# Tuning an antibody against a CENP-V/GFA domain protein

The target was a CENP-V/GFA domain-containing protein from Aspergillaceae.

Target sequence: MENSASYEGSCHCGQVKYTVRISPPISEQTVMQCNCSICYINGYLMIYPKTADVTFHHADDAVKEYRFASKNVPHYFCTNCGTSVYGKADIPDKRHIMAVNVRTLSGIDLKTLKIHEHDGRGDVKV

Starting antibody Fv, numbered sequentially along each chain: VH: QVQLQESGPGLVKPSQTLSLTCSFSGFSLSTGDVGVGWIRQPSGKGLEWLAHIRSSGGKRYNPSLKSRLTISKDTSKNQVSLKITSVTAADTAVYFCAHIGLITFEIPYWGQGTLVTVSS VL: DIQMTQSTSSLSASVGDRVTITCRASQSIDYFLNWYQQKPGKAVKLLIYYTDYLKSGVPSRFSGSGSGTDYTLTISSLQQEDFATYFCQQYWSNAYTFGQGTKLEIK

A model of the two together, with the target as the first chain:
Amino acid sequence: MENSASYEGSCHCGQVKYTVRISPPISEQTVMQCNCSICYINGYLMIYPKTADVTFHHADDAVKEYRFASKNVPHYFCTNCGTSVYGKADIPDKRHIMAVNVRTLSGIDLKTLKIHEHDGRGDVKV
Amino acid sequence: QVQLQESGPGLVKPSQTLSLTCSFSGFSLSTGDVGVGWIRQPSGKGLEWLAHIRSSGGKRYNPSLKSRLTISKDTSKNQVSLKITSVTAADTAVYFCAHIGLITFEIPYWGQGTLVTVSS
Amino acid sequence: DIQMTQSTSSLSASVGDRVTITCRASQSIDYFLNWYQQKPGKAVKLLIYYTDYLKSGVPSRFSGSGSGTDYTLTISSLQQEDFATYFCQQYWSNAYTFGQGTKLEIK
């Protein structure tokens, strides 16, 4: 039995747009808040759909990637407004993994989210 | 070519400290986002994760055992050590060391395990 | 802690059978679920990571599926060498937890 919902994602200026299917719907699951430096600074609230369930509706150059430490996890932001939108895993055998910033999704009441506080400090060298 | 080998005392008396060493080859803990961890299995029972340490030096401990556990690494020797203080019969188990994977945190390579018995 | 439950502790089957082993998490884990095989006297072997990706060298008769809280390991045509104990493991949280195992026995 598949239980899912689709969500529209956007940066602040609207240049970056995407659609994501999330199973189960966000209201029925726990969203990850990591305290590592990139997640803390950029305000990521993360959920992990399969990459195949994300459809991009923006040009390739609407986003730019940022990599650090081992450089295996590009973090994407809008080239115009700087909004941190999503991240990918750029490792053989792991490119199916994607992280979406829930803050960029329409119709989400952040106050109602179930949050898991994840301690990511010290997991990678910067 | 990744290999891990546990070494430990075999027999430990109650209240003593159990010390285990994992020697590994085929990867290094000086770079990357990998780790080495310890998992145990009491006879006829399930697997219990104890701790791991990453190349960054970051450590994680099973919260139910944290006060008794110490993990450390010696990167130049390709070794990881685990100490468990104040052991009881409940600590009798096969102890495995294992490679902790990147991002998906899978455990792709395990040692053969070493039996530790806590008995007076 | 996220509890992982394998409701079946022991399962009897014959060579050639299709076998399904289930695993339930106490909360949603976003596909962060691995499957392992354990045989007596052998190193534990990773079979499947991230719900449905086969580790290199694992036969294609093994497959995984699931989402949210409910995950499944399937062996499409059981072989003699597949009789073993199978564990699921979540890693969504930093406190890794395993299911208690399902022992697959020859009928």
């Amino acid at each position: 039995m598949e239980n899912s919902a689709s969500y529209e994602g956007s940066c602040h200026c609207g240049q970056v747009k995407y659609t994501v299917r999330i199973s189960p719907p966000i209201s029925e699951q726990t969203v990850m808040q990591c305290n590592c430096s990139i997640c803390y600074i950029n305000g990521y609230l993360m959920i992990y759909p399969k990459t195949a369930d994300v459809t991009f509706h923006h040009a390739d150059d609407a986003v730019k990637e940022y990599r650090f430490a081992s450089k295996n996890v590009p973090h994407y932001f809008c080239t115009n407004c700087g909004t941190s939108v999503y991240g990918k895993a750029d490792i053989p055998d792991k490119r199916h993994i994607m992280a979406v910033n829930v803050r960029t999704l329409s119709g989400i009441d952040l106050k109602t989210l179930k949050i898991h506080e994840h301690d990511g400090r010290g997991d990678v060298k910067v | 070519q990744v290999q891990l080998q546990e070494s430990g005392p075999g027999l430990v008396k109650p209240s003593q400290t159990l010390s285990l060493t994992c020697s590994f080859s085929g990867f290094s803990l000086s770079t990357g986002d990998v780790g080495v961890g310890w998992i145990r299995q009491p006879s006829g029972k399930g697997l219990e994760w104890l701790a791991h340490i990453r190349s960054s030096g970051g450590k994680r401990y099973n919260p139910s055992l944290k006060s008794r556990l110490t993990i450390s690494k010696d990167t130049s020797k390709n070794q990881v050590s685990l100490k468990i203080t104040s052991v009881t019969a409940a600590d009798t188990a096969v102890y495995f060391c294992a490679h902790i994977g990147l991002i998906t945190f899978e455990i792709p390579y395990w040692g053969q395990g070493t039996l530790v018995t806590v008995s007076s | 802690d996220i509890q992982m439950t394998q409701s079946t502790s022991s399962l009897s089957a014959s060579v050639g059978d299709r076998v399904t082993i289930t695993c339930r998490a106490s909360q949603s884990i976003d596909y962060f679920l691995n499957w392992y095989q354990q045989k007596p006297g052998k190193a534990v072997k990773l079979l499947i990571y991230y719900t449905d990706y086969l580790k290199s060298g694992v036969p294609s008769r093994f497959s995984g599926s699931g989402s949210g809280t409910d995950y499944t390991l399937t062996i499409s045509s059981l072989q003699q060498e597949d009789f073993a104990t199978y564990f699921c493991q979540q890693y969504w949280s930093n406190a890794y937890t395993f299911g208690q195992g399902t022992k697959l026995e020859i009928k």

Every structure and outcome here reflects a prediction model's view of the interface, not a lab measurement.

## 1. Heavy R60G and T104A

Substituting heavy R60G in CDR-H2 and T104A in CDR-H3 ranked far lower than the starting design, which remained the baseline. Heavy R60 had hydrogen-bonded to the backbone of target D119 and formed a salt bridge with target D123, while heavy T104 had packed against and hydrogen-bonded to target K94. The variant could not be placed reliably, perhaps because the shorter residues no longer reached these partners.

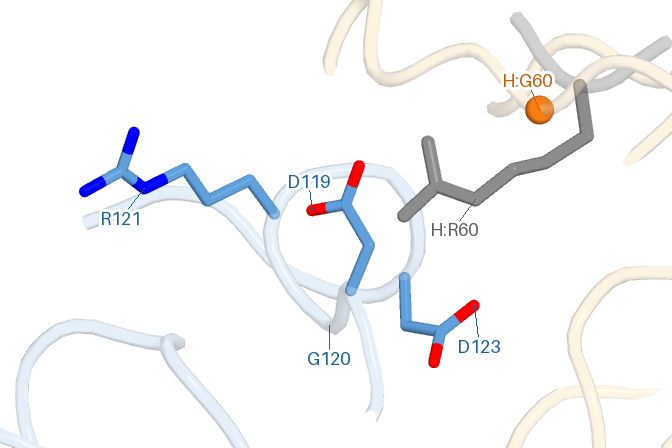
Heavy R60G near target D119 and D123, with the old side chain in gray, the new residue in orange and the target in blue. Here and below, any dashes link polar atoms that lie close in one sampled model; the discussion ignores those that don't recur across predictions.

## 2. Heavy D33G and S56G

Predicted binding was sharply reduced by heavy D33G in CDR-H1 and S56G in CDR-H2. In the baseline, heavy D33 hydrogen-bonded to target S70, and heavy S56 bonded to the backbone of target G122 while resting against target K125. Glycine offers no polar side chain and loosens loops, and either effect might explain why no dependable pose emerged.

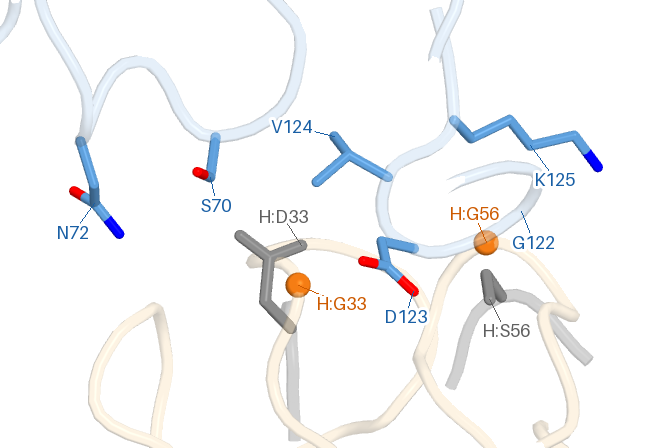
Heavy D33G and S56G with target S70, G122 and K125.

## 3. Heavy S56Y and light D52I

Heavy S56Y with light D52I in CDR-L2 was far inferior by the score, and its pose was uncertain. Tyrosine may have been too bulky for serine's place beside target G122 and K125. Isoleucine, meanwhile, could not replace the salt bridge between light D52 and target K50.

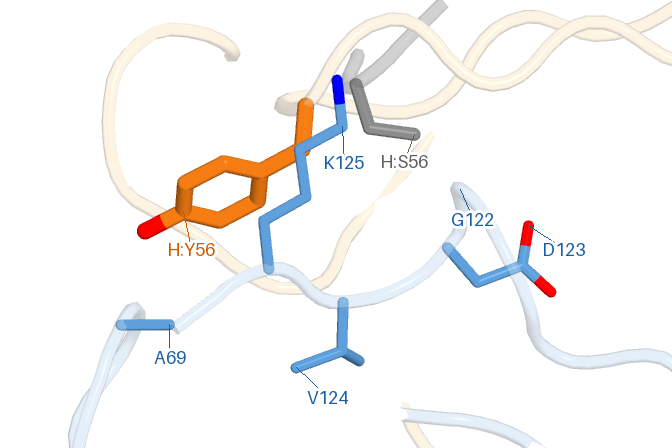
Heavy S56Y beside target G122 through K125.

## 4. Light Y49L and Y53R

Light Y49L in the framework and Y53R in CDR-L2 were predicted to diminish binding greatly. Light Y49 had hydrogen-bonded to the backbone of target D93, and light Y53 had lain against target H96. Losing both aromatic rings may have removed a useful packing surface, but the complex was too uncertain to show new contacts.

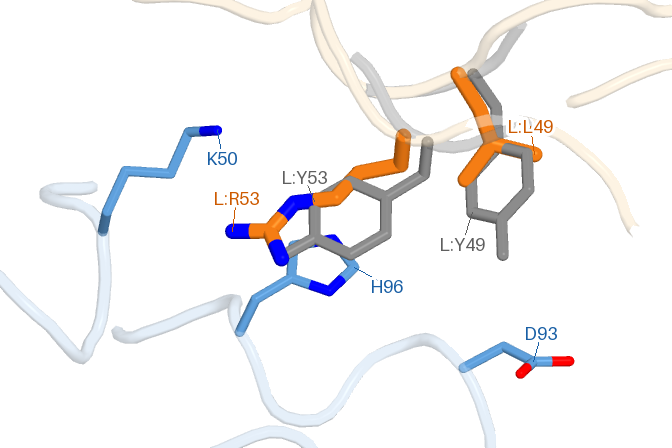
Light Y49L and Y53R, laid onto the baseline's pose, near target K50, D93 and H96.

## 5. Heavy T104V and light D30A

Heavy T104V with light D30A in CDR-L1 ranked higher and became the baseline. Valine resembles threonine but has a methyl in place of the hydroxyl. It gave up the hydrogen bond to target K94, kept the packing there and added contact with target I97, suggesting that this spot suited a nonpolar group.

Light D30 had packed against target Y48, whereas alanine only grazed target Q29 and Y48. The backbone of light W92 also gained a hydrogen bond to target H116. Either substitution could have driven the gain.

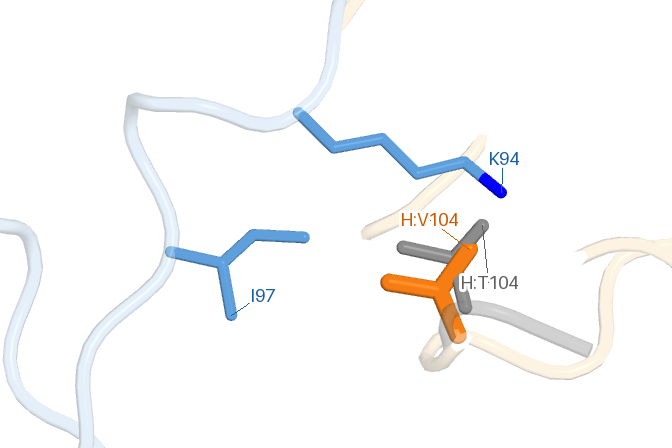
Heavy T104V with target K94 and I97.

## 6. Heavy G58L and L102D

Predicted binding improved with heavy G58L in CDR-H2 and L102D in CDR-H3, and both were carried forward. Heavy L58 settled against target G122, which glycine had hardly reached. Heavy D102 preserved the packing on target I91 and the backbone hydrogen bond to target K94, and added a hydrogen bond to target N72. That polar neighbor may explain why an acid could replace leucine.

Nearby, the backbones of heavy K59 and Y61 gained hydrogen bonds to target D123, while heavy R60 lost its salt bridge to that residue.

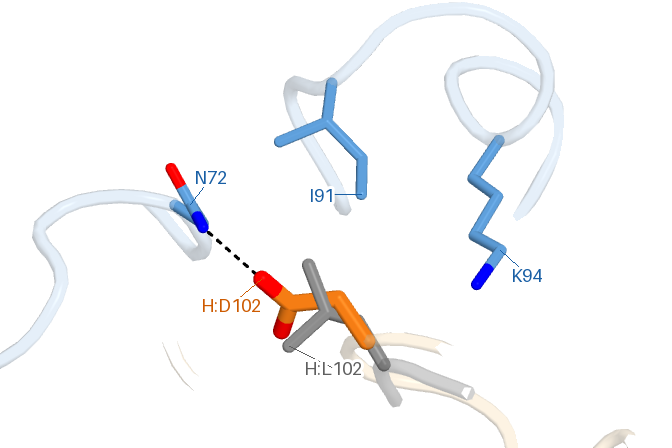
Heavy L102D among target N72, I91 and K94.

## 7. Light T51I and D52G

The CDR-L2 substitutions light T51I and D52G ranked far below the baseline. Light T51 had brushed target K50 and light D52 had paired with its charge, but neither replacement held a consistent contact. The missing salt bridge was a plausible cause, although a bulkier neighbor or a looser loop could have contributed.

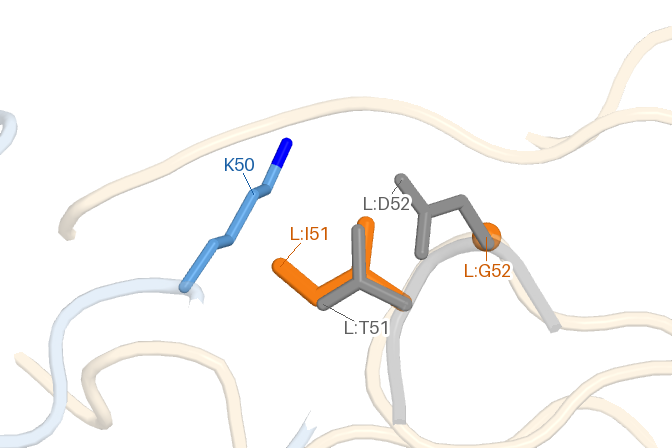
Light T51I and D52G near target K50.

## 8. Heavy K59S and G101Q

Heavy K59S in CDR-H2 with G101Q in CDR-H3 was inferior by the score. The backbone pairing of heavy K59 with target D123 disappeared, as did the faint contact of heavy G101 with target K94, and neither new residue found a lasting partner. Heavy Y61 also let go of target D123 and K125. New hydrogen bonds from heavy D33 to target S70 and N72 apparently did not compensate.

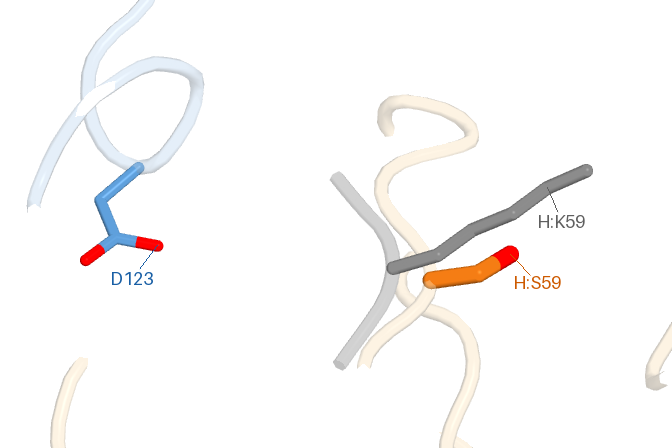
Heavy K59S near target D123.

## 9. Light T51A and W92Y

Light T51A, together with W92Y in CDR-L3, was predicted to boost binding, giving a new baseline. Tyrosine kept tryptophan's packing against target M32 and H116, lost the contact with target Y48 and the backbone bond to H116, and added a hydrogen bond to target T30. Light S28 also gained bonds to the side chain and backbone of target T30.

Light A51 no longer brushed target K50. The network around target T30 therefore seemed the likelier source of improvement, though alanine may have helped indirectly.

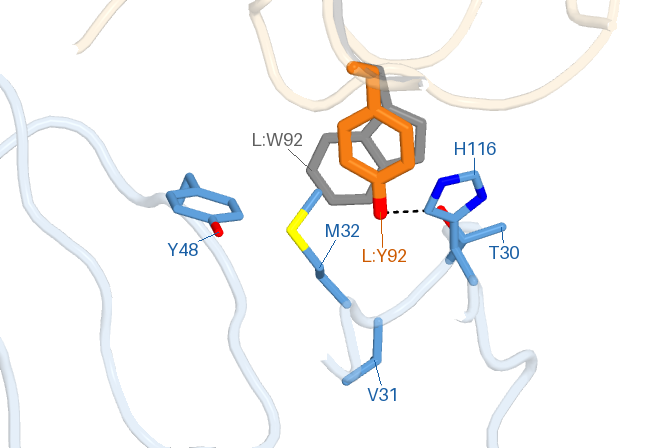
Light W92Y with target T30, M32, Y48 and H116.

## 10. Light Y50R and Y92A

Light Y50R in CDR-L2 and Y92A greatly reduced predicted binding. Light Y50 had rested on target H96 and I97, while arginine instead bonded to the backbone of target Y48. Light A92 made only a backbone hydrogen bond to target H116, losing the ring's packing and the bond to target T30. The pose shifted and heavy K59 and Y61 parted from target D123, suggesting that one or both rings had helped seat the antibody.

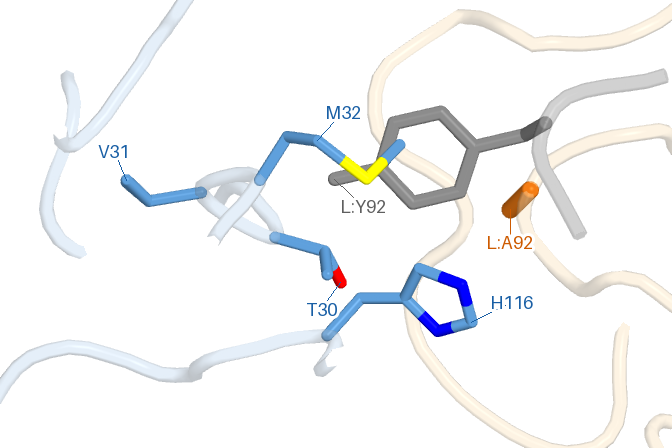
Light Y92A with target T30, M32 and H116.

## 11. Heavy D102E and light Y49F

Predicted binding was essentially unchanged by heavy D102E and light Y49F, so the baseline stayed. The longer acid kept the bonds to target N72 and K94 and also reached target S70 and I91. Phenylalanine lost the hydrogen bond to the backbone of target D93 but still lay against target H96. Both changes may have been mild, or a gain may have offset a loss.

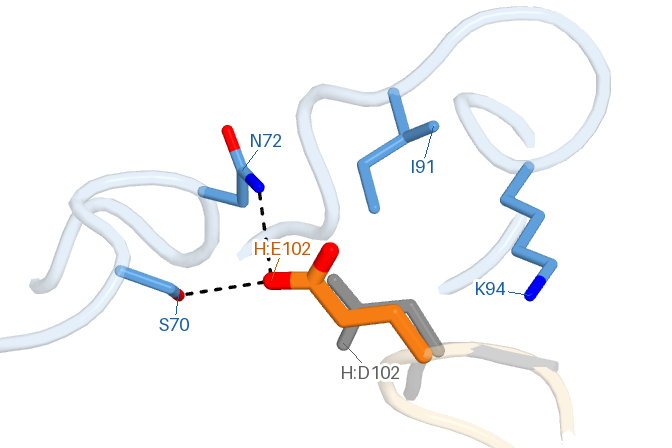
Heavy D102E among target S70, N72, I91 and K94.

## 12. Heavy E106A and light D52Y

Heavy E106A in CDR-H3 with light D52Y ranked far lower. Each removed a salt bridge, from heavy E106 to target K94 and from light D52 to target K50. No trustworthy pose remained, consistent with at least one of these charge pairs anchoring the interface.

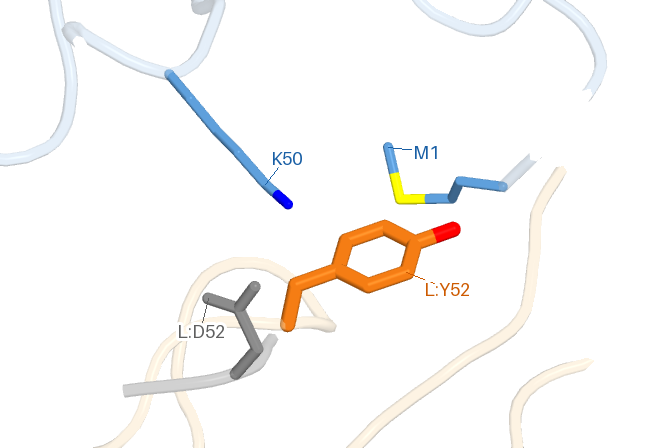
Light D52Y near target M1 and K50.

## 13. Heavy E106S and light Y53F

A large drop in predicted binding followed heavy E106S and light Y53F. Serine lost the salt bridge to target K94 and found no stable substitute. Phenylalanine kept tyrosine's contact with target H96 but not with D93. Heavy K59 and Y61 also released target D123, although heavy R60 regained its salt bridge there. Suspicion again fell on losing heavy E106, which had not been tested alone.

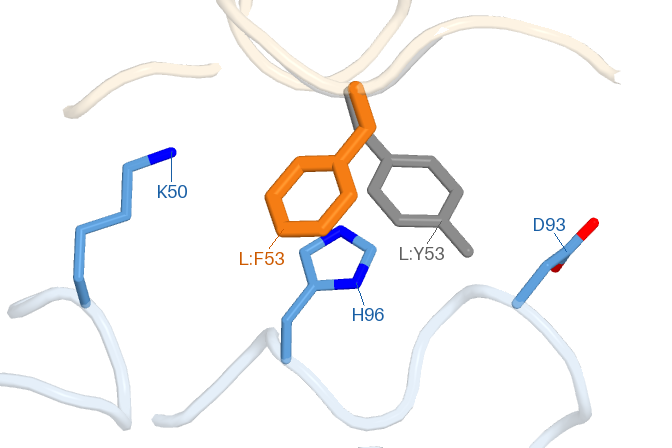
Light Y53F with target K50, D93 and H96.

## 14. Heavy L58Y and light Y49H

Heavy L58Y with light Y49H ranked about level with the baseline and was not kept. Tyrosine covered target G122 as leucine had. Histidine preserved the hydrogen bond to the backbone of target D93 while moving its packing from target H96 to K94. Heavy K59 and Y61 again lost their hold on target D123, so those contacts were either dispensable or offset by gains such as the restored heavy R60 salt bridge.

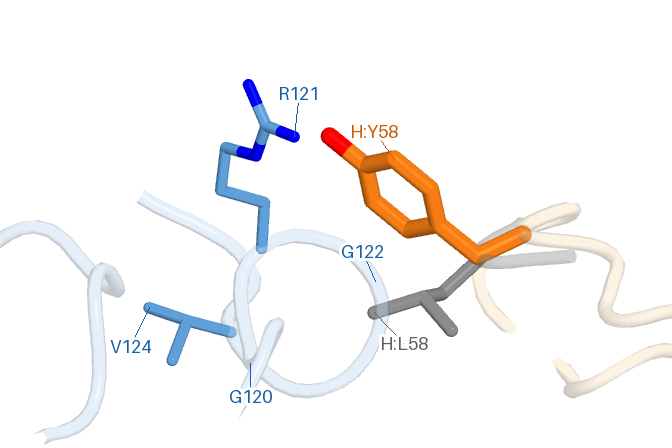
Heavy L58Y near target G120, R121, G122 and V124.

## 15. Heavy R60N and light S28Q

Heavy R60N with light S28Q in CDR-L1 was far inferior by the score and gave no reliable complex. Asparagine may have been too short to reproduce arginine's bond to the backbone of target D119. Glutamine may have been too long for the spot where serine touched target Q29 and bonded to T30.

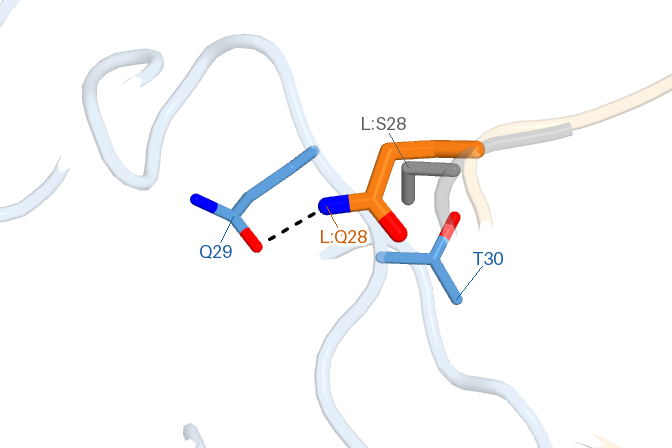
Light S28Q beside target Q29 and T30.

## The final design

The best design came from trial 9 and ranked far higher than the start. It carried heavy G58L, L102D and T104V with light D30A, T51A and W92Y.

Final sequence: VH: QVQLQESGPGLVKPSQTLSLTCSFSGFSLSTGDVGVGWIRQPSGKGLEWLAHIRSSGLKRYNPSLKSRLTISKDTSKNQVSLKITSVTAADTAVYFCAHIGDIVFEIPYWGQGTLVTVSS VL: DIQMTQSTSSLSASVGDRVTITCRASQSIAYFLNWYQQKPGKAVKLLIYYADYLKSGVPSRFSGSGSGTDYTLTISSLQQEDFATYFCQQYYSNAYTFGQGTKLEIK

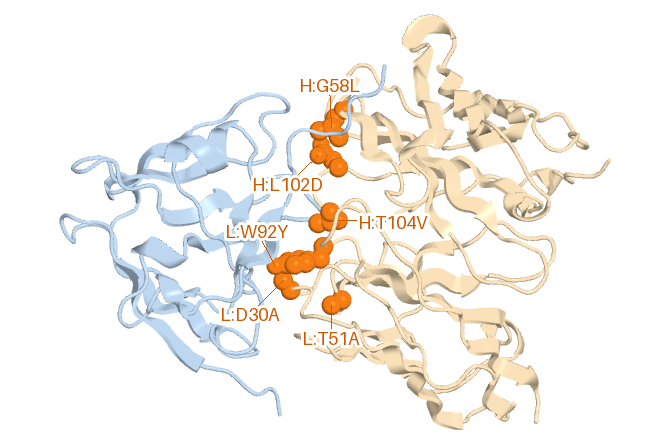
The final complex, with the target in pale blue, the antibody in pale orange and the substituted side chains as orange spheres.

## What this target wants from a binder

Because substitutions came in pairs, preferences at single positions remained inferences. The predictions favored acids opposite the target's lysines: light D52 for K50 and heavy E106 for K94. They also favored aromatic rings at light 49, 50 and 53 around target H96, and tyrosine at light 92, which packed against target M32 and H116 and joined the small, polar light S28 in bonding to target T30.

In the heavy chain, the favored design placed an acid at 102 near target N72, with nonpolar I103 and V104 against target V73, I91 and I97. Leucine or tyrosine at heavy 58 covered target G122, and arginine at heavy 60 reached the backbone of target D119.

Similar chemistry appeared to be tolerated at heavy 102 and light 49. The predictions argued against removing the acids that faced the lysines, replacing the light chain's contacting rings with nonaromatic residues, or shortening heavy R60.